# Shaping a minibinder for an F-box protein

How can a small protein cover a greasy patch while also satisfying the charges and backbone groups around it? That is the problem posed by this site on an F-box domain-containing protein from Bdelloidea, where exposed leucine and valine side chains lie among acidic and basic ones. The binder has 89 residues.

Target sequence, possibly one domain of the protein: MENSCIQLNDLPDEILMIIFKKLTNMAVLYSLMDVNKRLNKIVHDTAFTNRLTLYASTTDGFIVPLPDYILDRFCLHILPKIYHKVKCLNLESVSIKRILLATNYPNLTGLALYNVQDGIVLDLLTGKIFYFDSSNHRYIKGISQLELFE

Starting binder: MSYKSSKIHKNSEEQLEALKEAPKDSPLKRIIRGLIFYVIEKADFTEEEKEKLKKIAEDINTDDKDKVEDAFFELQDIVRKYKKRKKSQ

Here is the predicted structure of the unmutated complex.
């Protein structure tokens, strides 16, 4: 009788990278951060931290907010550990303020906002949700692209 | 006549400082200009407000820190009036 069970720890890093790249960066970070030392090193790679899409989709293709328990883990634990690696954020209108105010993003260069409402754009314009940490005044130089979707 | 001093939001104060330090046509100033023209097209501003917003967009995109600051405070005022008007509808 052969045992064909393969565990993640048995695979080379190259194979783990191929597997993880078939998942969303959100799923990789949420599920695998702090599981063990090896996986933690892998998921901190720029392949998984540079571009984050922090919303869910229905089967009909509608963009909806993440559940609060997922947002809690991202805003309180995950984002504070990788914020300096985040270059692009894809966000939806309900959670945009919480995510953008959870930490600074000194290397943020792209921001895509979905289900945008007038109030969100006015808050961006007047600096209500645009955060510049006074200890890291270089944050503003990085933002070169903003996309708005209704 | 009394003036009510309103404290600028902490994030708004930091954005003003970033705008004052950013060079003309920098990525930040291009983004702010784009947001202004977006709301000119999409929001329900009066024609007088739209002309002020166009002037604000010009003044923010300068190296003159006093012009940038004056324009930013005018922008705050226009947005505040707009939000008050929309709430009363």
């Amino acid at each position: 009788m052969e045992n064909s069970c393969i565990q993640l720890n048995d695979l080379p890093d190259e194979i783990l990278m191929i597997i993880f790249k078939k998942l969303t960066n959100m799923a990789v970070l949420y599920s695998l951060m702090d599981v063990n030392k090896r996986l933690n090193k892998i998921v901190h790679d720029t392949a998984f931290t540079n571009r984050l899409t922090l919303y869910a989709s229905t089967t009909d293709g509608f963009i909806v907010p993440l559940p609060d328990y997922i947002l809690d883990r991202f805003c309180l634990h995950i984002l504070p550990k990788i914020y300096h690696k985040v270059k692009c954020l894809n966000l939806e209108s309900v959670s945009i303020k919480r995510i953008l105010l959870a930490t600074n993003y000194p290397n943020l260069t792209g921001l895509a906002l979905y289900n945008v409402q007038d109030g969100i754009v006015l808050d961006l314009l007047t600096g209500k949700i645009f955060y510049f940490d006074s200890s890291n005044h270089r944050y503003i130089k990085g933002i070169s692209q903003l996309e708005l979707f209704e | 006549m009394s003036y009510k001093s309103s404290k600028i939001h902490k994030n708004s104060e930091e954005q003003l400082e970033a705008l004052k330090e950013a060079p003309k046509d920098s990525p930040l100033k291009r983004i702010i200009r784009g947001l202004i023209f977006y709301v000119i097209e999409k929001a329900d501003f009066t024609e007088e407000e739209k002309e002020k917003l166009k002037k604000i967009a010009e003044d923010i995109n300068t190296d003159d820190k006093d012009k940038v600051e004056d324009a930013f405070f005018e922008l705050q005022d226009i947005v505040r009036k707009y939000k008050k008007r929309k709430k009363s509808q």

The structures and outcomes here are computed, so however plausible an effect seems, it remains unmeasured. Each trial modifies the best design so far and is compared with it.

## 1. Position 36

Binder I36, in helix 2, rests against target L125. What happens if we change I to V at position 36?

The change is predicted to be neutral and is not kept. Valine still reaches L125, so the extra carbon seems dispensable.

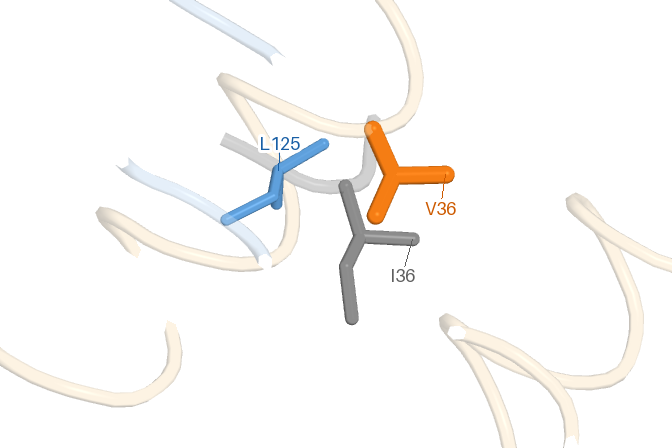
I to V at position 36 beside target L125, with the old side chain gray, the new one orange and target residues blue. In every panel, a dashed line is a polar contact in that particular model; the discussion ignores those that don't recur across predictions.

## 2. Position 72

In helix 4, binder F72 only grazes target L125 and T126. How does F to M at position 72 fare?

It underperforms in silico and is dropped. The model cannot place the binder confidently, leaving no contacts to interpret. Perhaps the ring supports the binder's own packing better than a flexible chain does.

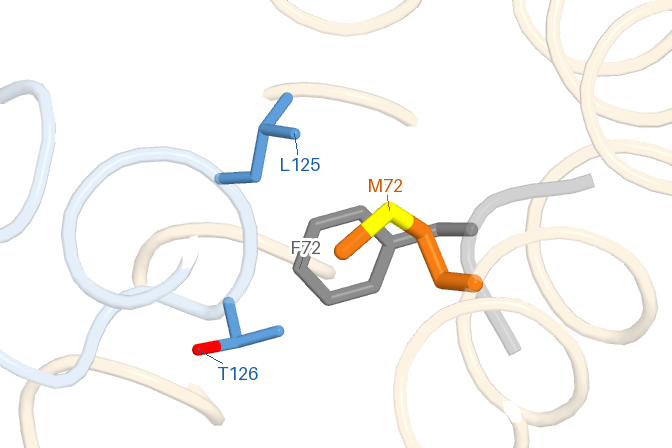
F to M at position 72, near target L125 and T126.

## 3. Position 12

Binder S12, in helix 1, hydrogen-bonds to the backbone of target T126 and G127. Does S to T at position 12 matter?

The predicted effect is neutral, so serine stays. Threonine preserves those bonds and adds one to target K128, which may be too exposed to water to contribute much.

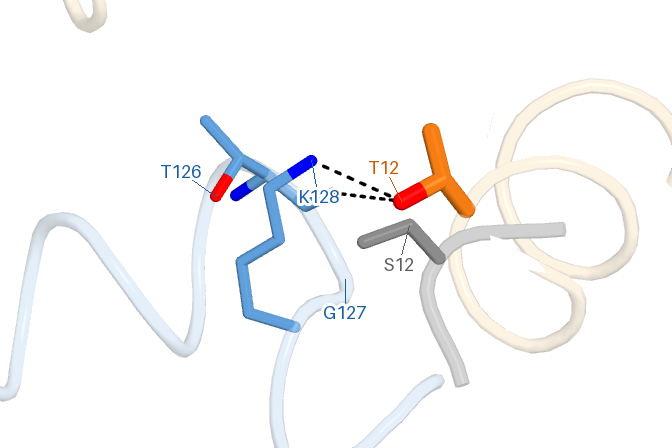
S to T at position 12, with target T126, G127 and K128.

## 4. Position 45

Binder F45 sits in a loop, against target L122. What follows from F to Q at position 45?

The binder is less likely to bind, by the model, and the change is discarded. No reliable arrangement of the complex emerges. A polar amide is probably a poor substitute for a ring covering leucine.

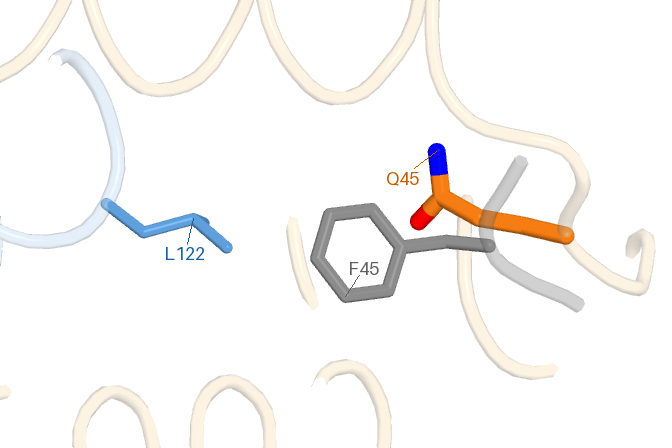
F to Q at position 45, beside target L122.

## 5. Position 43

In the same loop, binder A43 touches target D118. What about A to L at position 43?

The modelled interface holds level, and alanine remains. Leucine reaches both D118 and L122, but binder V39 loses L122, suggesting that one contact merely replaces another.

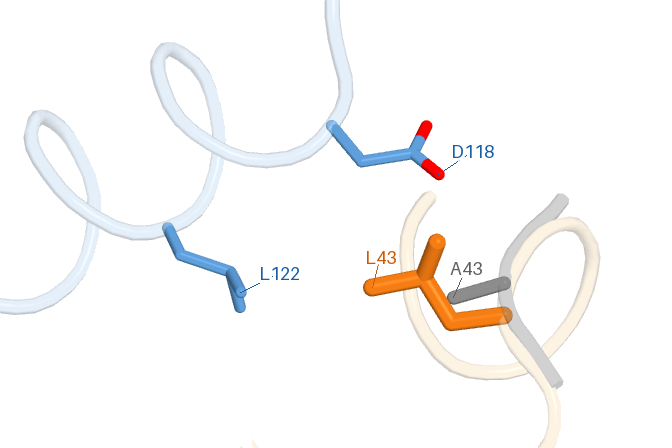
A to L at position 43, with target D118 and L122.

## 6. Position 38

Binder Y38, in helix 2, lies against target V121 and L148. How does the site take Y to W at position 38?

The modelled interface improves, and this becomes the best design so far. Tryptophan retains both partners and extends to target V116, Q117, D118 and E150. Its broader ring probably covers surface that tyrosine leaves open.

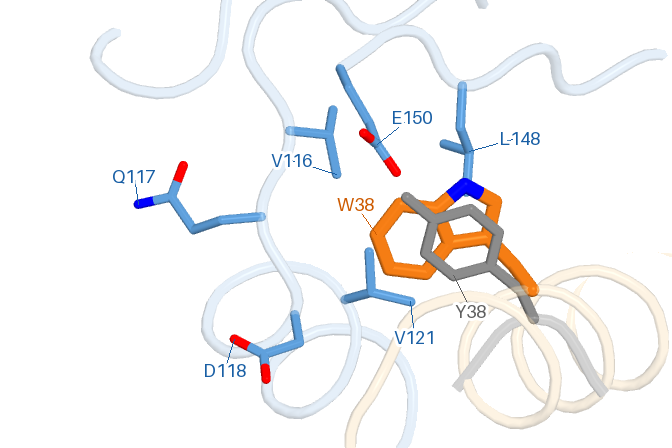
Y to W at position 38, among target V116, Q117, D118, V121, L148 and E150.

## 7. Position 42

Binder K42, in helix 2, forms a salt bridge with target E150. What does K to F at position 42 do?

It performs about equally in silico and is not adopted. Phenylalanine finds no lasting partner, and binder Q76 loses its hydrogen bond to target K128. Both interactions therefore seem to contribute little.

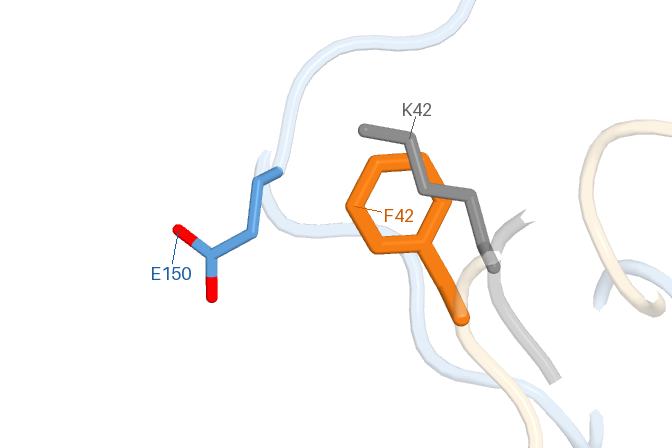
K to F at position 42, near target E150.

## 8. Positions 14, 15, 72 and 82

Here we combine E to L at position 14, Q to M at position 15, F to Y at position 72 and Y to R at position 82. In the binder, E14 brushes target Y131, while Q15 hydrogen-bonds to the L124 and L125 backbone and touches G127. F72 grazes L125 and T126, and Y82 lies against D118 and L122, hydrogen-bonding to the former. What is the net effect?

The set is predicted to be beneficial and is carried forward. Binder L14 meets target F132 and H137, and M15 meets G127, F130 and I140. The Y72 hydroxyl bonds to the L125 and T126 backbone, while R82 makes a salt bridge with D118 and still touches L122. Hydrophobic coverage and better polar pairing may both help, but no single change can take the credit.

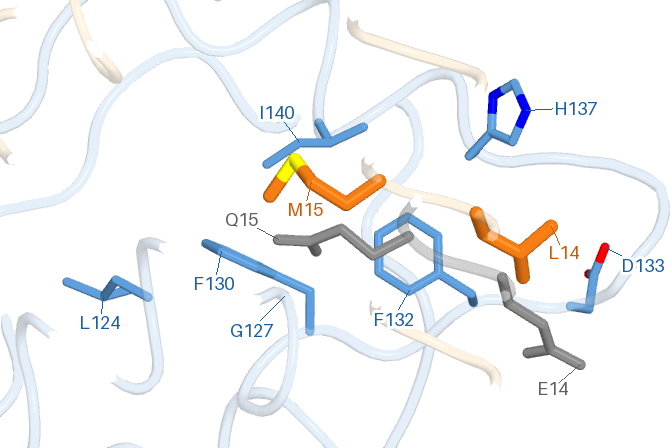
Q to M at position 15 and E to L at position 14, with target residues including F130, F132, H137 and I140.

## 9. Positions 11, 32, 72 and 79

Next come N to L at position 11, I to L at position 32, Y to H at position 72 and V to A at position 79. Binder N11 bonds to the target F130 backbone and touches F132, I32 rests on L125, Y72 bonds to the L125 and T126 backbone, and V79 covers L122 and T126. Where does this combination lead?

The modelled interface deteriorates, so the set is dropped. Binder L32 keeps target L125, but L11 touches only Y131, H72 has no stable contact and A79 hardly reaches its partners. Binder S12 also loses its bond to T126. Lost backbone bonds and thinner packing are plausible causes, though they cannot be separated.

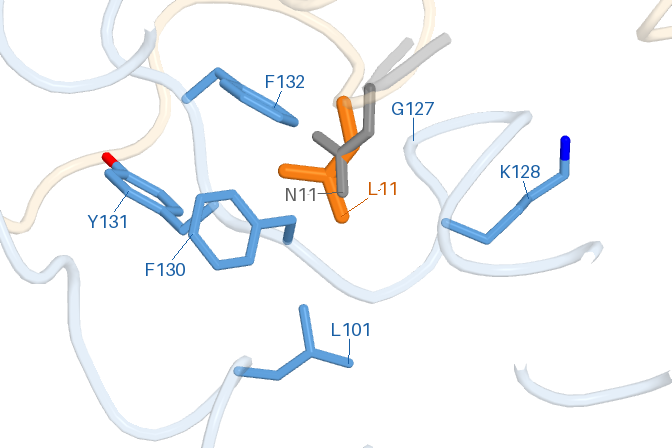
N to L at position 11, with target residues including F130, Y131 and F132.

## 10. Position 76

Binder Q76, in helix 4, leans on target T126. Does Q to N at position 76 make a difference?

It outperforms in silico and is kept. Asparagine still touches T126, while binder H9 gains contact with target K128 and binder L35 with L124. The shorter side chain may let the surfaces settle together, though the local contact does not explain the gain.

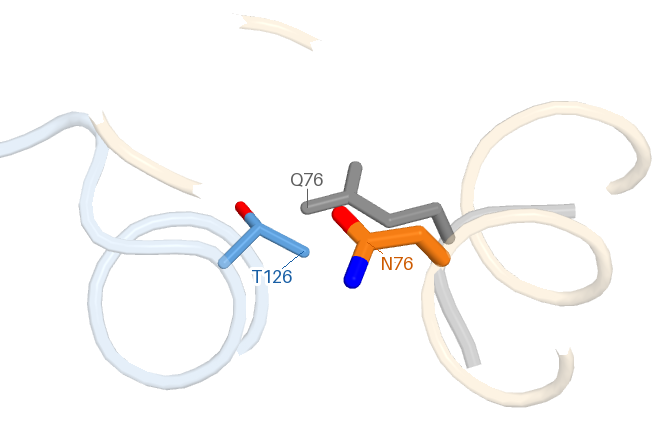
Q to N at position 76, beside target T126.

## 11. Positions 14, 15, 31 and 75

Consider L to M at position 14, M to L at position 15, I to A at position 31 and L to F at position 75. Binder L14 touches target F132 and H137; M15 touches G127, F130 and I140; I31 covers I143, S144 and L146; and L75 meets L125. How does this reshaping fare?

It is predicted to be deleterious and is set aside. Binder M14 keeps the same partners and F75 adds target T126, but L15 trades G127 and F130 for L125, and A31 retains only L146. Binder V79 also loses L122. Reduced coverage may be responsible, with no one change singled out.

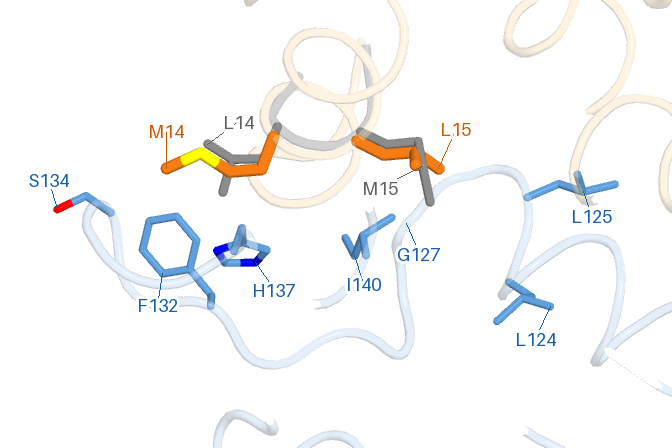
M to L at position 15 and L to M at position 14, with target residues including L125, F132, H137 and I140.

## 12. Position 28

Binder L28, in helix 2, contacts target I140 and K141. What comes of L to F at position 28?

The design is about as likely to bind, by the model, so leucine stays. The ring keeps the same partners, and binder I31 gains target Q145, but binder M15, A18 and L75 lose contacts. Extra bulk seems only to redistribute the packing.

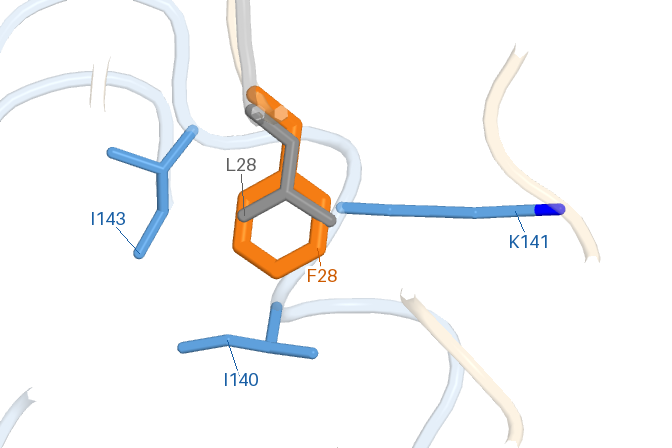
L to F at position 28, with target I140, K141 and I143.

## 13. Position 22

Binder A22, in a loop, has no persistent target contact. What might A to S at position 22 do?

The binder is more likely to bind, by the model, and serine is carried forward. It only skims target K141, but binder L14 gains D133 and S134, and M15 gains F132. The effect may be indirect, through the seating of helix 1.

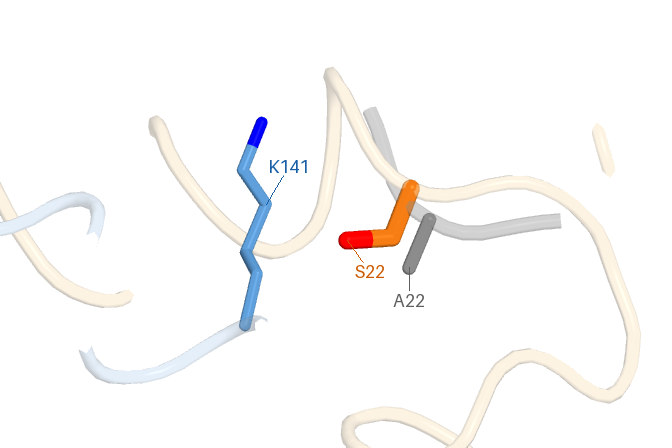
A to S at position 22, near target K141.

## 14. Position 11

Binder N11, in helix 1, now bonds to the backbone of target G127 and F130 and touches F132. How about N to H at position 11?

This design underperforms in silico, and asparagine stays. Histidine keeps F132 but loses the backbone bonds, and the contacts just gained by binder L14 and M15 disappear. Leucine also lacked backbone bonding here, suggesting that the small amide suits this target loop.

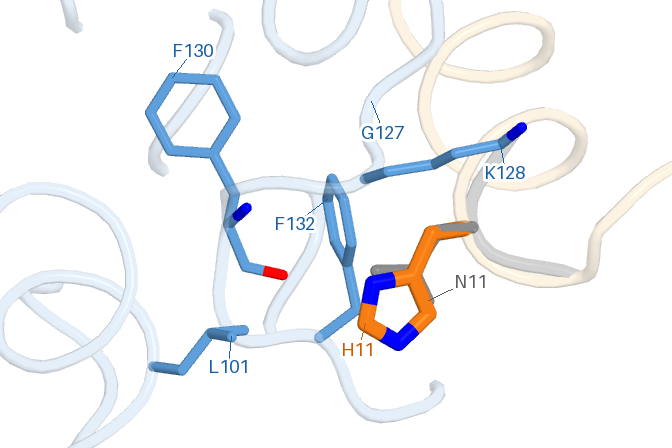
N to H at position 11, with target residues including G127, F130 and F132.

## 15. Positions 18, 45, 72 and 82

Take A to E at position 18, F to I at position 45, Y to W at position 72 and R to S at position 82. Binder A18 touches target K141, F45 covers L122, Y72 bonds to the L125 backbone, and R82 pairs with D118 while touching L122. What is the overall result?

The modelled interface deteriorates sharply, and the set is rejected. Binder E18 forms salt bridges with target R138 and K141, and binder K86 takes over D118. However, I45 loses L122, S82 scarcely reaches it, and W72 touches T126 without the backbone bond. These losses plausibly outweigh the new charge pairs, though individual effects are unknown.

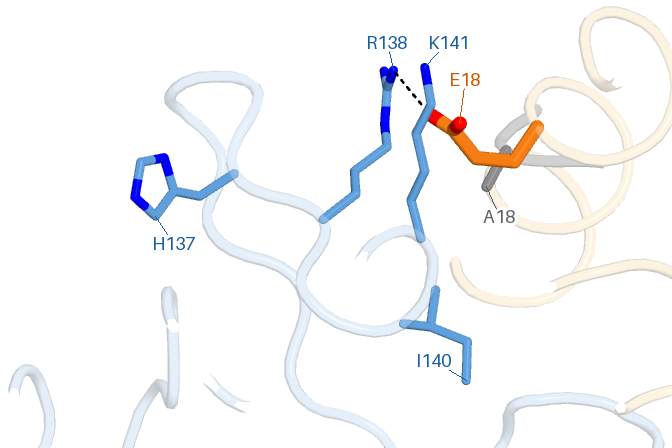
A to E at position 18, with target H137, R138, I140 and K141.

## 16. Position 39

Binder V39, in helix 2, nestles among target V121, L122 and L125. What does V to L at position 39 bring?

The change is predicted to be deleterious and is not kept. Leucine holds those partners and adds D118, yet binder L14 and M15 again lose their newest contacts. A longer side chain may shift the binder out of position.

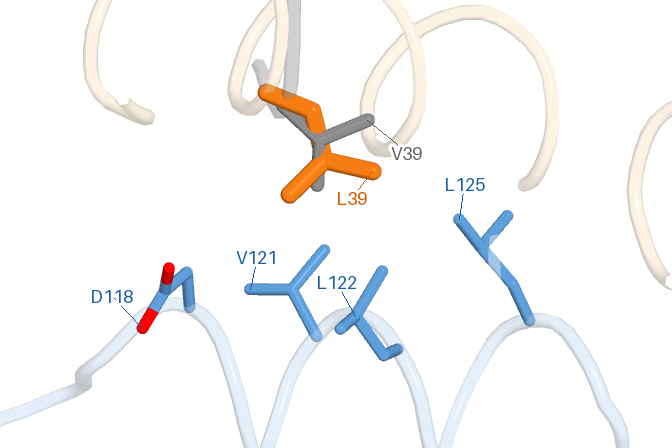
V to L at position 39, among target D118, V121, L122 and L125.

## 17. Position 39

Starting again from valine against target V121, L122 and L125, what about V to W at position 39?

The binder is far less likely to bind, by the model, so valine remains. Tryptophan touches L122 and L125 but loses V121, and the same helix 1 contacts vanish. Together with leucine, this suggests a tight space where the penalty grows with bulk.

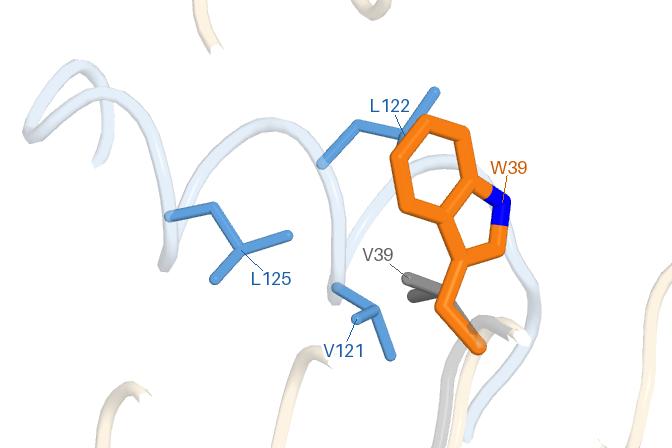
V to W at position 39, with target V121, L122 and L125.

## What this target wants

The best design overall comes from trial 13 and far outperforms the start in silico, with a confidently modelled interface. It carries L14, M15, S22, W38, Y72, N76 and R82.

Final binder: MSYKSSKIHKNSELMLEALKESPKDSPLKRIIRGLIFWVIEKADFTEEEKEKLKKIAEDINTDDKDKVEDAYFELNDIVRKRKKRKKSQ

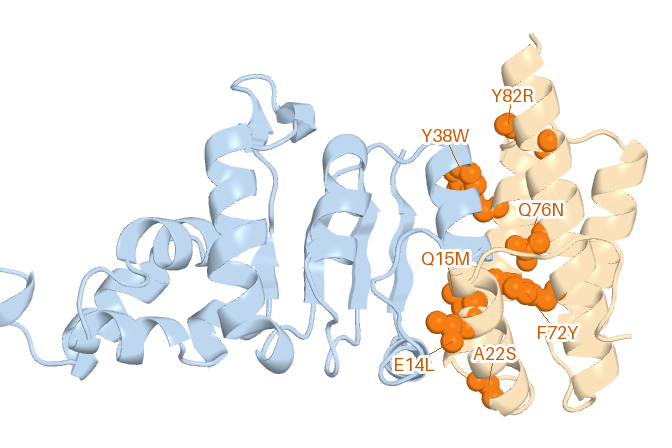
The final complex, with the target pale blue, the binder pale orange and side chains that differ from the start as orange spheres.

The predictions favor a fitted hydrophobic face over target V121, L122, L125, L146 and L148, built from binder I31, I32, L35, I36, L75 and V79 and their neighbors. Position 38 suits a broad aromatic ring, position 39 a compact valine, and position 45 a phenylalanine against target L122.

Around this core, they favor binder N11, S12 and Y72 bonding to the target backbone, L14 and M15 covering the region around target F132, and R82 pairing with target D118. Support for positions 14, 15, 82 and the tyrosine at 72 comes only from combined changes. Small polar residues at binder positions 22 and 76 appear to help indirectly.

The model argues against extra bulk at binder position 39, glutamine at 45, methionine at 72 and giving up the backbone bonds at 11. Added contacts and salt bridges do not by themselves ensure better predicted binding, particularly when existing packing is lost.